A binder for this site on a nuclear transport factor 2 family protein from an unclassified Nitrospira must satisfy two kinds of chemistry. Phenylalanines, leucines and prolines offer greasy surface to cover, while serines, charged side chains and backbone groups among them need polar partners or water.

Target sequence: MNAALMDAKQLASRYMHIVFENGDLDELYQIFHPALQFEGPLFKFASAEEYIEALKNSPPEHFGYEMIYAFEHDTTTCLIYRFTKPGVTTTMAQTFEVHHNRITHIHLIFDSSALQT

Starting binder, a 63-residue minibinder: SREELERMVRKLEEYAEETGSERAKKLAEKAREFLEKGELKKVETHFAFIMMFNTDEYNYVMQ

Here is the predicted structure of the unmutated complex.
């Protein structure tokens, strides 16, 4: 086990707490690299500031998640979890790549049609 | 298209007025701000976040 693997899992867990468990969104500046690359089916960001501001403009509310798997390889953690909100349940995969104790890349994968009723 | 985004912003503003929700009011104000600045990608991203995290607002906007 090396420190990069522990850091990636710890940072991914911290991210889930901040975003999905009503944490302080400003703490994301402490775990994201400034040049964060986020890719998902609905949106993409090329900086931490862009992503954090988008979250602040439309904060997550009224949802939950249930962890299914957490996989680790080298500097990357992959979380498989069930996302829930009123009337919607869908499985998401989300990867977190970490360098120098900061998240540098996030990929979010899910079927976006599942968000519709 | 800018016309479609304008209609969506108007619907969100209508929802905020009808419900009295401060959350919806803030969402609508930010959407209007981006639209007036011509930042159309930011308007689209804003509604994508509303779709994901603000279901009641999104459903109203899309009906």

Structures are computed rather than measured, as is every verdict on whether a change strengthens binding, weakens it or leaves it alone. Each variant is built on the current lead, the best design so far, and compared with it.

What does R23M/I50L do to the starting design?

Prediction: Affinity decreases. Binder Arg23, in helix 2, forms a salt bridge with target Glu61 and a hydrogen bond to the backbone of target Pro59. Methionine makes neither and only grazes Glu61. Position 50, in helix 3, brushes target Ser58 as either isoleucine or leucine. The lost polar contacts are a plausible cause, but the substitutions are not separated.

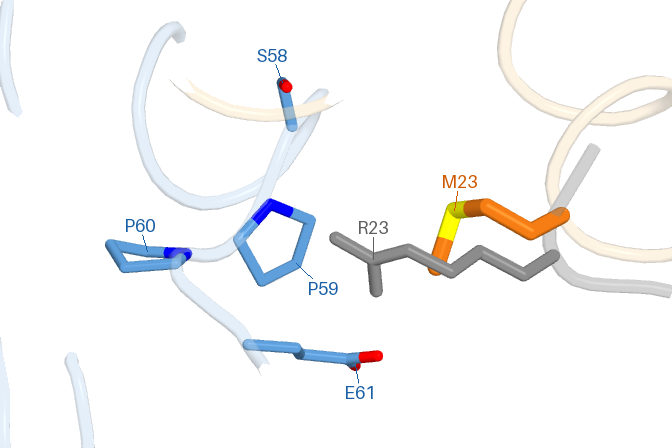
R23M near target Pro59 and Glu61, with the old side chain in gray, the new one in orange and target residues in blue. Only one of the repeated predictions is pictured each time, with dashes for its possible hydrogen bonds; the discussion ignores those that don't recur across predictions.

How does F49Q, in helix 3, compare?

Prediction: The computed affinity falls. Binder Phe49 lies against target Phe43, Phe45, Tyr51, Ala54, Leu55 and Ser58. Glutamine keeps Phe43, Ala54 and Ser58 and adds a hydrogen bond to the Ala54 backbone. That bond probably does not repay the cost of taking an amide out of water and into a mostly hydrophobic patch.

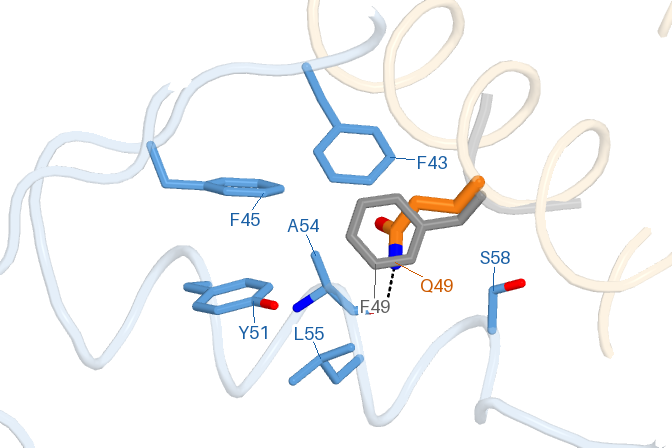
F49Q among target Phe43, Phe45, Tyr51, Ala54, Leu55 and Ser58.

What follows from L27K/K30Q, both in helix 2?

Prediction: Affinity decreases sharply. In the starting design, binder Leu27 rests on target Ser58 and binder Lys30 on target Asn57. The variant cannot be placed on the target with confidence, so there are no new contacts to interpret. A charge in place of leucine might disturb the packing, though either substitution could be responsible.

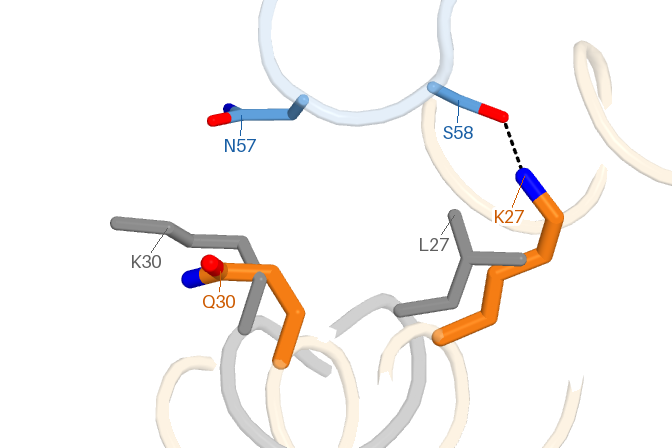
L27K/K30Q beside target Asn57 and Ser58.

What is the effect of M51Y, in helix 3?

Prediction: Affinity increases, and this variant becomes the current lead. Binder Met51 contacts target Leu42 and Gln116, and its backbone hydrogen-bonds to target Lys85. Tyrosine preserves all this, reaches target Leu115 and forms a hydrogen bond to the backbone of target Ser112. Binder Met52 also gains contact with target Phe110. A ring with a polar tip appears well suited to leucines bordered by an available backbone group.

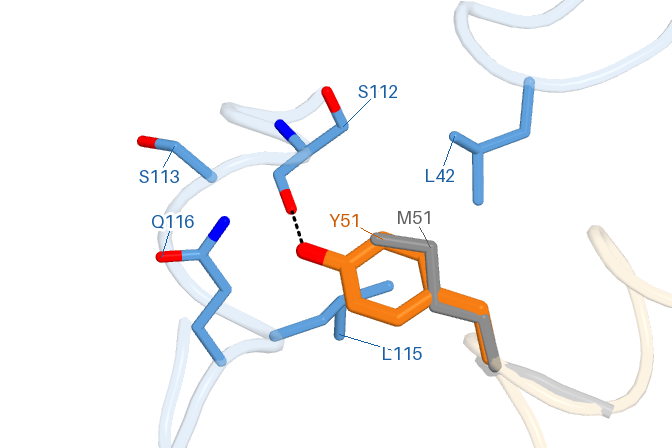
M51Y with target Leu42, Ser112, Leu115 and Gln116.

How does the current lead respond to F53I?

Prediction: There is a large drop in expected affinity. Binder Phe53, at the end of helix 3, sits against target Pro60, Phe63 and Phe83. Isoleucine retains Pro60 and Phe63 and touches target Ser58, but no longer reaches Phe83. The short, branched side chain probably fills this aromatic pocket less well than a flat ring.

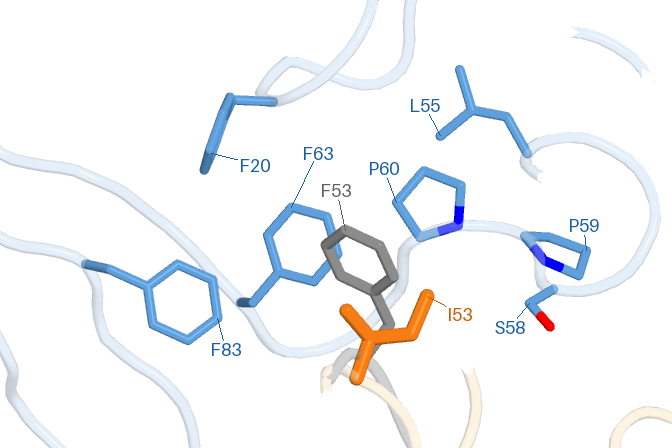
F53I among target Ser58, Pro60, Phe63 and Phe83.

What happens with Y51F?

Prediction: Modelled affinity decreases. Phenylalanine at binder position 51 still contacts target Leu42, Leu115 and Gln116, and the backbone bond to target Lys85 remains. The hydrogen bond to the target Ser112 backbone disappears. Since the side chains differ only by a hydroxyl, this is good evidence that the hydroxyl contributes to tyrosine's advantage.

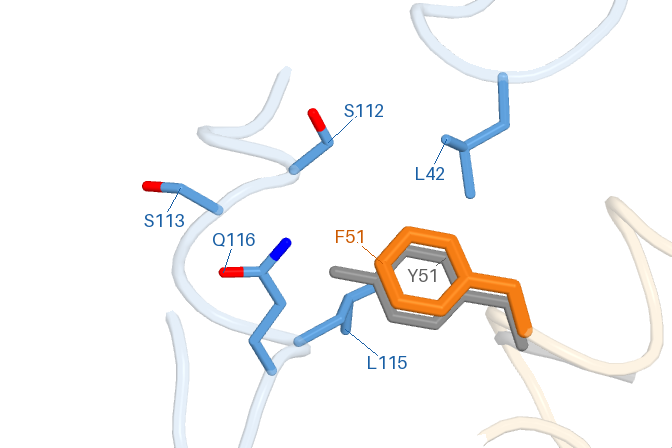
Y51F with target Leu42, Ser112, Leu115 and Gln116.

How does I50L/N59Y fare?

Prediction: This pair lowers affinity. Binder Asn59, in helix 4, hydrogen-bonds to target Thr117, whereas tyrosine makes only glancing contact there. Position 50 again just skims target Ser58. A new salt bridge between binder Lys42 and target Glu53 does not rescue the variant. Losing the Thr117 bond may matter, but I50L could also carry a cost.

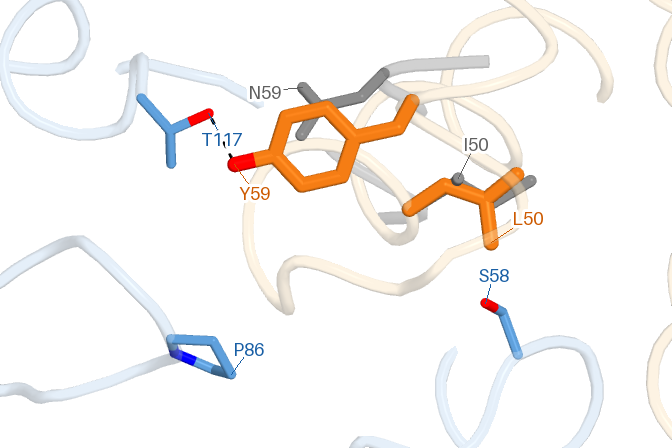
I50L/N59Y near target Ser58, Pro86 and Thr117.

What about I50P?

Prediction: Affinity falls steeply, and no reliable bound arrangement emerges. Binder Ile50 has only marginal contact with target Ser58, so lost interface surface is an unlikely explanation. Proline lacks the backbone NH needed within a helix, and it probably distorts helix 3, which presents the contacting residues on either side.

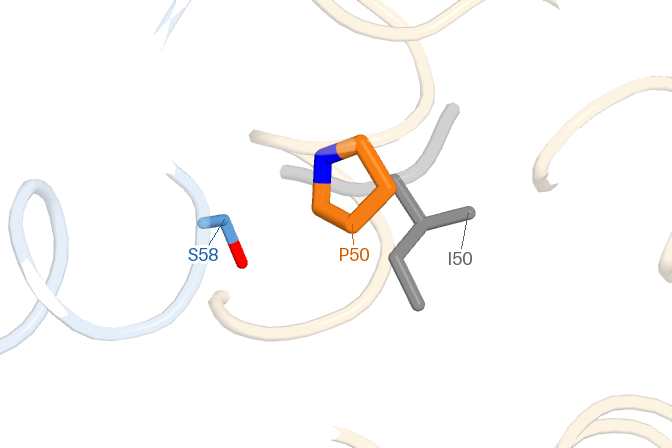
I50P beside target Ser58.

Does F53W change the picture?

Prediction: Affinity is essentially unchanged, and the current lead keeps Phe53. Tryptophan maintains the contacts with target Pro60, Phe63 and Phe83 and extends to target Phe20. The pocket appears to accept a larger aromatic ring, although the extra contact brings no clear benefit.

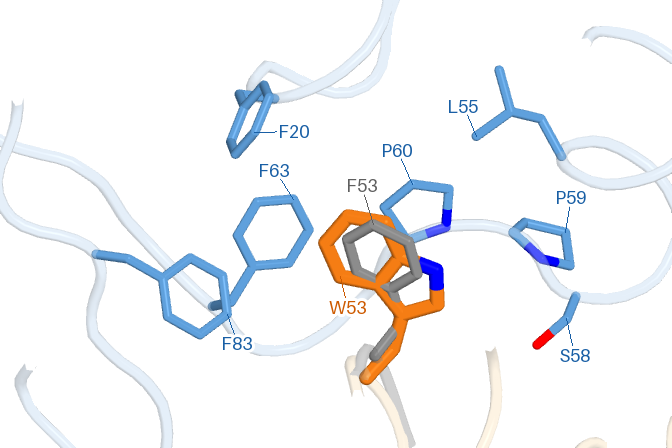
F53W among target Phe20, Pro60, Phe63 and Phe83.

What comes of K30R/F34E, in helix 2?

Prediction: The result is a decrease in affinity. Arginine at binder position 30 keeps lysine's contact with target Asn57 and adds a hydrogen bond to the backbone of target Lys56. Binder Phe34 lightly touches Asn57, while glutamate has no lasting target partner.

Elsewhere, binder Arg23 gains a hydrogen bond to target His62, and binder His46 replaces binder Asn54 in bonding to target Ser58. These contacts do not readily explain the decline.

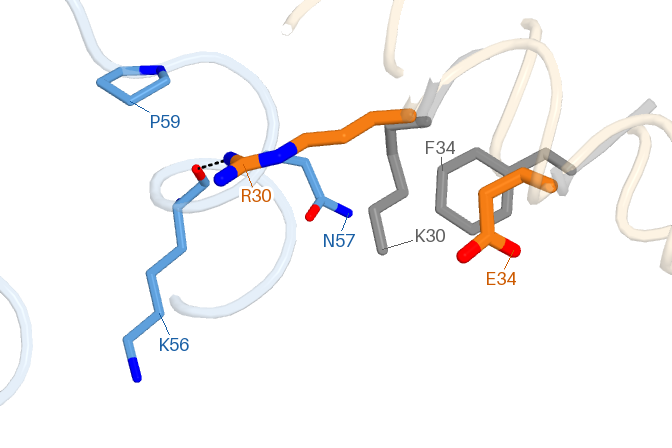
K30R/F34E near target Lys56, Asn57 and Pro59.

Where does Y51L leave the design?

Prediction: Affinity goes down. Leucine at binder position 51 keeps target Leu42 and Leu115 and the backbone bond to target Lys85. It gives up the contact with target Gln116 and the bond to target Ser112, and binder Met52 loses target Phe110. Together with the methionine and phenylalanine results, this suggests that hydrophobicity alone cannot match tyrosine's reach and polar tip.

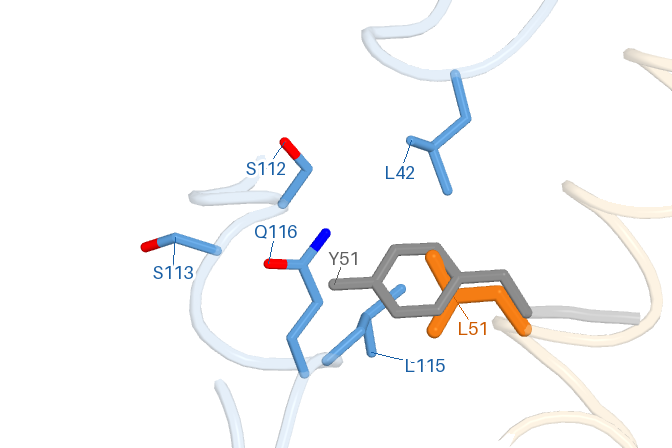
Y51L with target Leu42, Ser112, Leu115 and Gln116.

What does the combination F53W/T55S give?

Prediction: Computed affinity increases, so both substitutions join Tyr51 in the current lead. Binder Trp53 covers target Pro60, Phe63 and Phe83 as phenylalanine does, and now hydrogen-bonds to the backbone of target Ser58, something its indole NH allows. In helix 4, serine preserves the bond that binder Thr55 makes to target Lys85. Binder Arg23 also bonds to target His62.

F53W alone makes no clear difference, so the smaller residue at 55 may let the indole settle differently. Without T55S on its own, a serine effect cannot be distinguished from cooperation between the two.

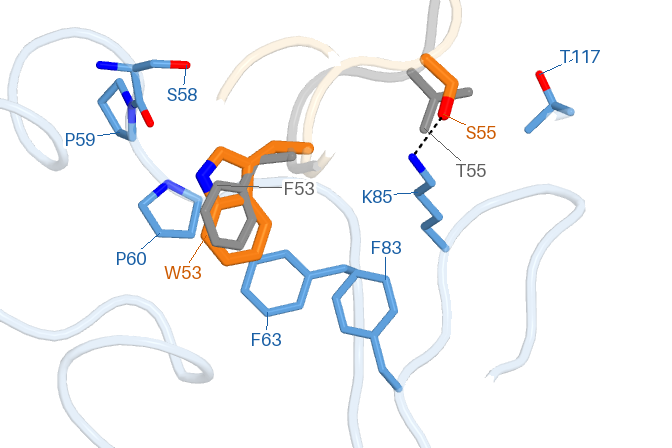
F53W/T55S with target Ser58, Pro60, Phe63, Phe83 and Lys85.

How does R23I/H46F compare with the current lead?

Prediction: A large decrease in affinity results. Isoleucine at binder position 23 touches target Glu61 but cannot reproduce arginine's salt bridge to it or the hydrogen bond to target His62. In helix 3, binder His46 contacts target Asn57, and phenylalanine adds target Ser58. Binder Phe49 meanwhile loses target Tyr51. Both substitutions put nonpolar groups against polar partners, and either or both could account for the fall.

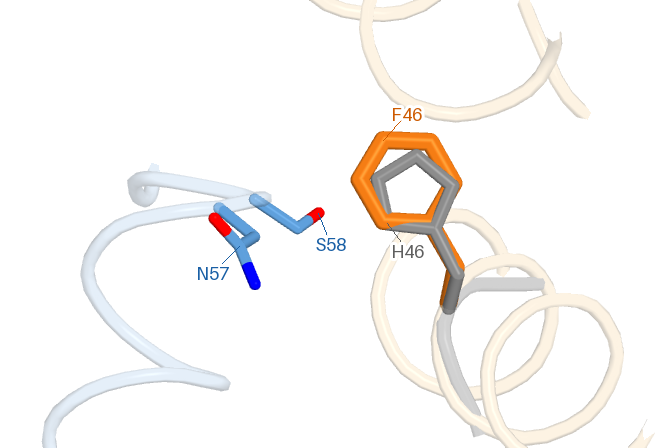
H46F beside target Asn57 and Ser58.

What is the outcome of F49L?

Prediction: Affinity rises, and Leu49 is carried into the current lead. Leucine keeps target Phe43, Ala54 and Ser58 but relinquishes phenylalanine's contacts with target Phe45, Tyr51 and Leu55. Binder Trp53 gains target Pro59, while binder Asn54 loses its bond to Ser58.

The shorter contact list does not itself explain the gain, though a smaller neighbour may help Trp53 seat. Glutamine, tested in the starting design, touches the same target residues and fares worse than phenylalanine, which suggests that nonpolar character matters here.

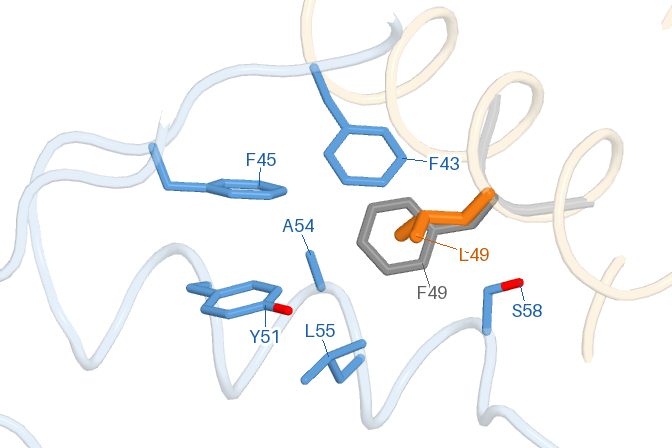
F49L among target Phe43, Phe45, Tyr51, Ala54, Leu55 and Ser58.

Does F34L make a difference?

Prediction: Affinity holds about level, and the substitution is not kept. Binder Phe34 now rests against target Asn57, which leucine only grazes. Elsewhere, binder Arg23 bonds to the target Pro59 backbone, binder Lys42 pairs with target Glu53, and binder Ser55 touches target Thr117. The ring at 34 seems dispensable, although these other contacts may offset a small loss.

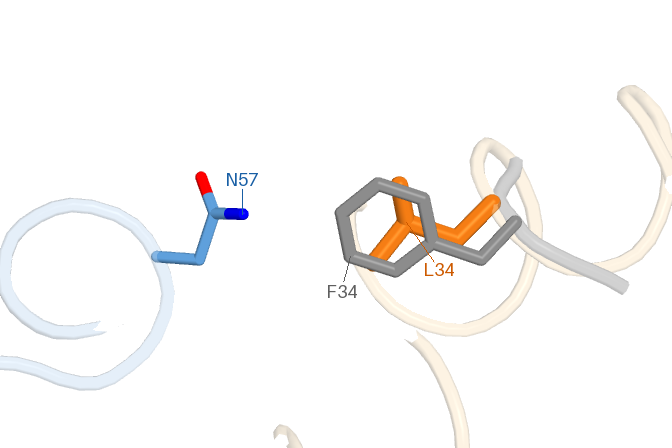
F34L beside target Asn57.

What happens with K30R/H46L?

Prediction: Expected affinity stays much the same, and the current lead stands. Binder Arg30 retains lysine's contact with target Asn57 and adds a hydrogen bond to that residue's backbone. Binder Leu46 loses histidine's packing against Asn57 and target Ser58, but bonds to Ser58 through its own backbone.

Binder Arg23 gains a bond to the target Pro59 backbone and binder Ser55 meets target Thr117, while binder Met52 loses target Phe43 and Leu115. The gains and losses may cancel.

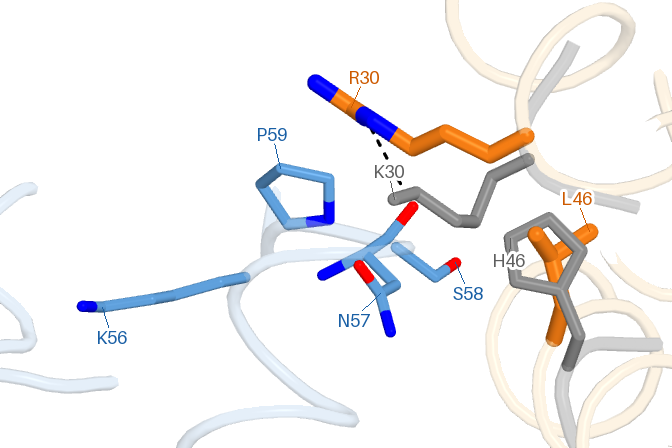
K30R/H46L near target Lys56, Asn57, Ser58 and Pro59.

How does Y51W/M52L, in helix 3, perform?

Prediction: Affinity decreases greatly. Binder Trp51 keeps target Leu42, Leu115 and the bond to target Lys85, and reaches target Phe110. It loses target Ser112 and Gln116, bonding to the Leu115 backbone instead.

Binder Met52 fits against target Phe43, Met92 and Leu115 and bonds to Lys85 through its backbone, whereas leucine touches only target Phe83. Binder Trp53 also loses its bond to target Ser58. A bulkier ring beside a branched side chain may displace this whole stretch, but their individual effects are unresolved.

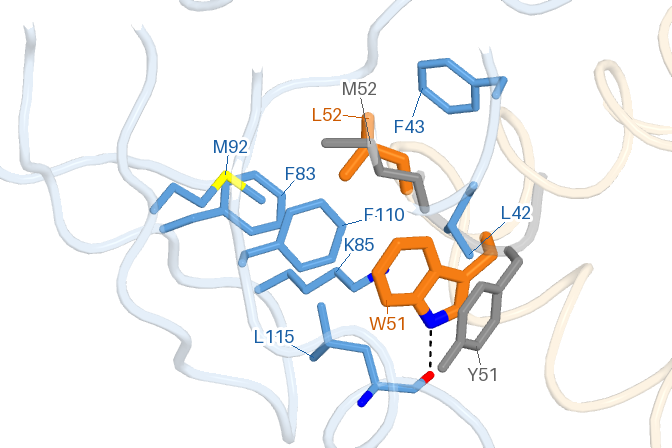
Y51W/M52L among target Leu42, Phe43, Phe83, Lys85, Met92, Phe110 and Leu115.

What does T45F, in helix 3, bring?

Prediction: The modelled affinity drops substantially. Binder Thr45 lies against target Phe45, and the incoming phenylalanine touches both that residue and target Phe43. The added contact does not account for the result. One possibility is that the ring is too bulky to let the helix sit as before.

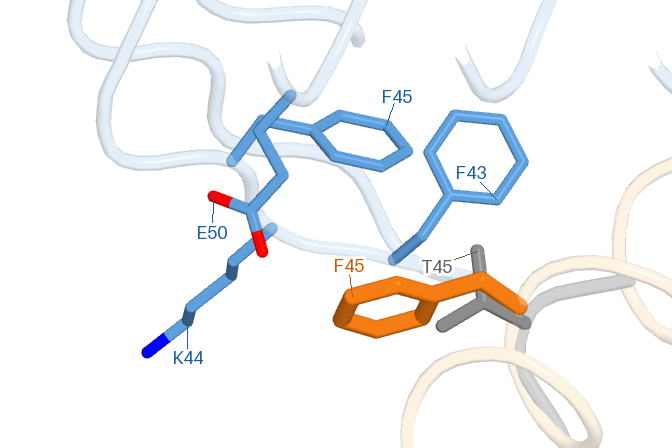
T45F near target Phe43, Lys44, Phe45 and Glu50.

The best design overall carries F49L/M51Y/F53W/T55S. Its predicted affinity is far higher than that of the starting binder, and its interface is modelled with confidence.

Final sequence: SREELERMVRKLEEYAEETGSERAKKLAEKAREFLEKGELKKVETHFALIYMWNSDEYNYVMQ

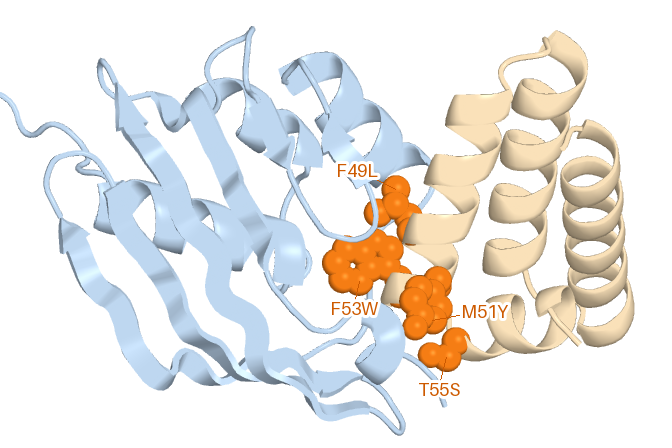
The final complex, with the target in pale blue, the binder in pale orange and the side chains that differ from the start as orange spheres.

The predictions favor an interface carried by binder helix 3. Position 49 suits a moderately sized nonpolar side chain, leucine, against target Phe43 and Ala54. Position 51 does best as tyrosine, whose ring covers target Leu42 and Leu115 while its hydroxyl reaches the Ser112 backbone. Position 53 needs an aromatic ring against target Pro60, Phe63 and Phe83, with tryptophan preferred when serine occupies 55. Flexible methionine at 52, contacting target Phe43, Met92 and Leu115, is worth keeping, although its replacement is tested only in a pair.

Around this core, the favored design has the backbone at 51 and 52 and the serine at 55 bonding to target Lys85, and asparagine at 59 bonding to target Thr117. Paired variants also argue, less directly, for retaining Arg23 and the Leu27 and Lys30 combination, while some changes at 30, 34 and 46 are tolerated. The predictions disfavor proline within helix 3, a bulky ring at 45, a polar amide at 49, loss of the hydroxyl at 51 and a short branched side chain at 53.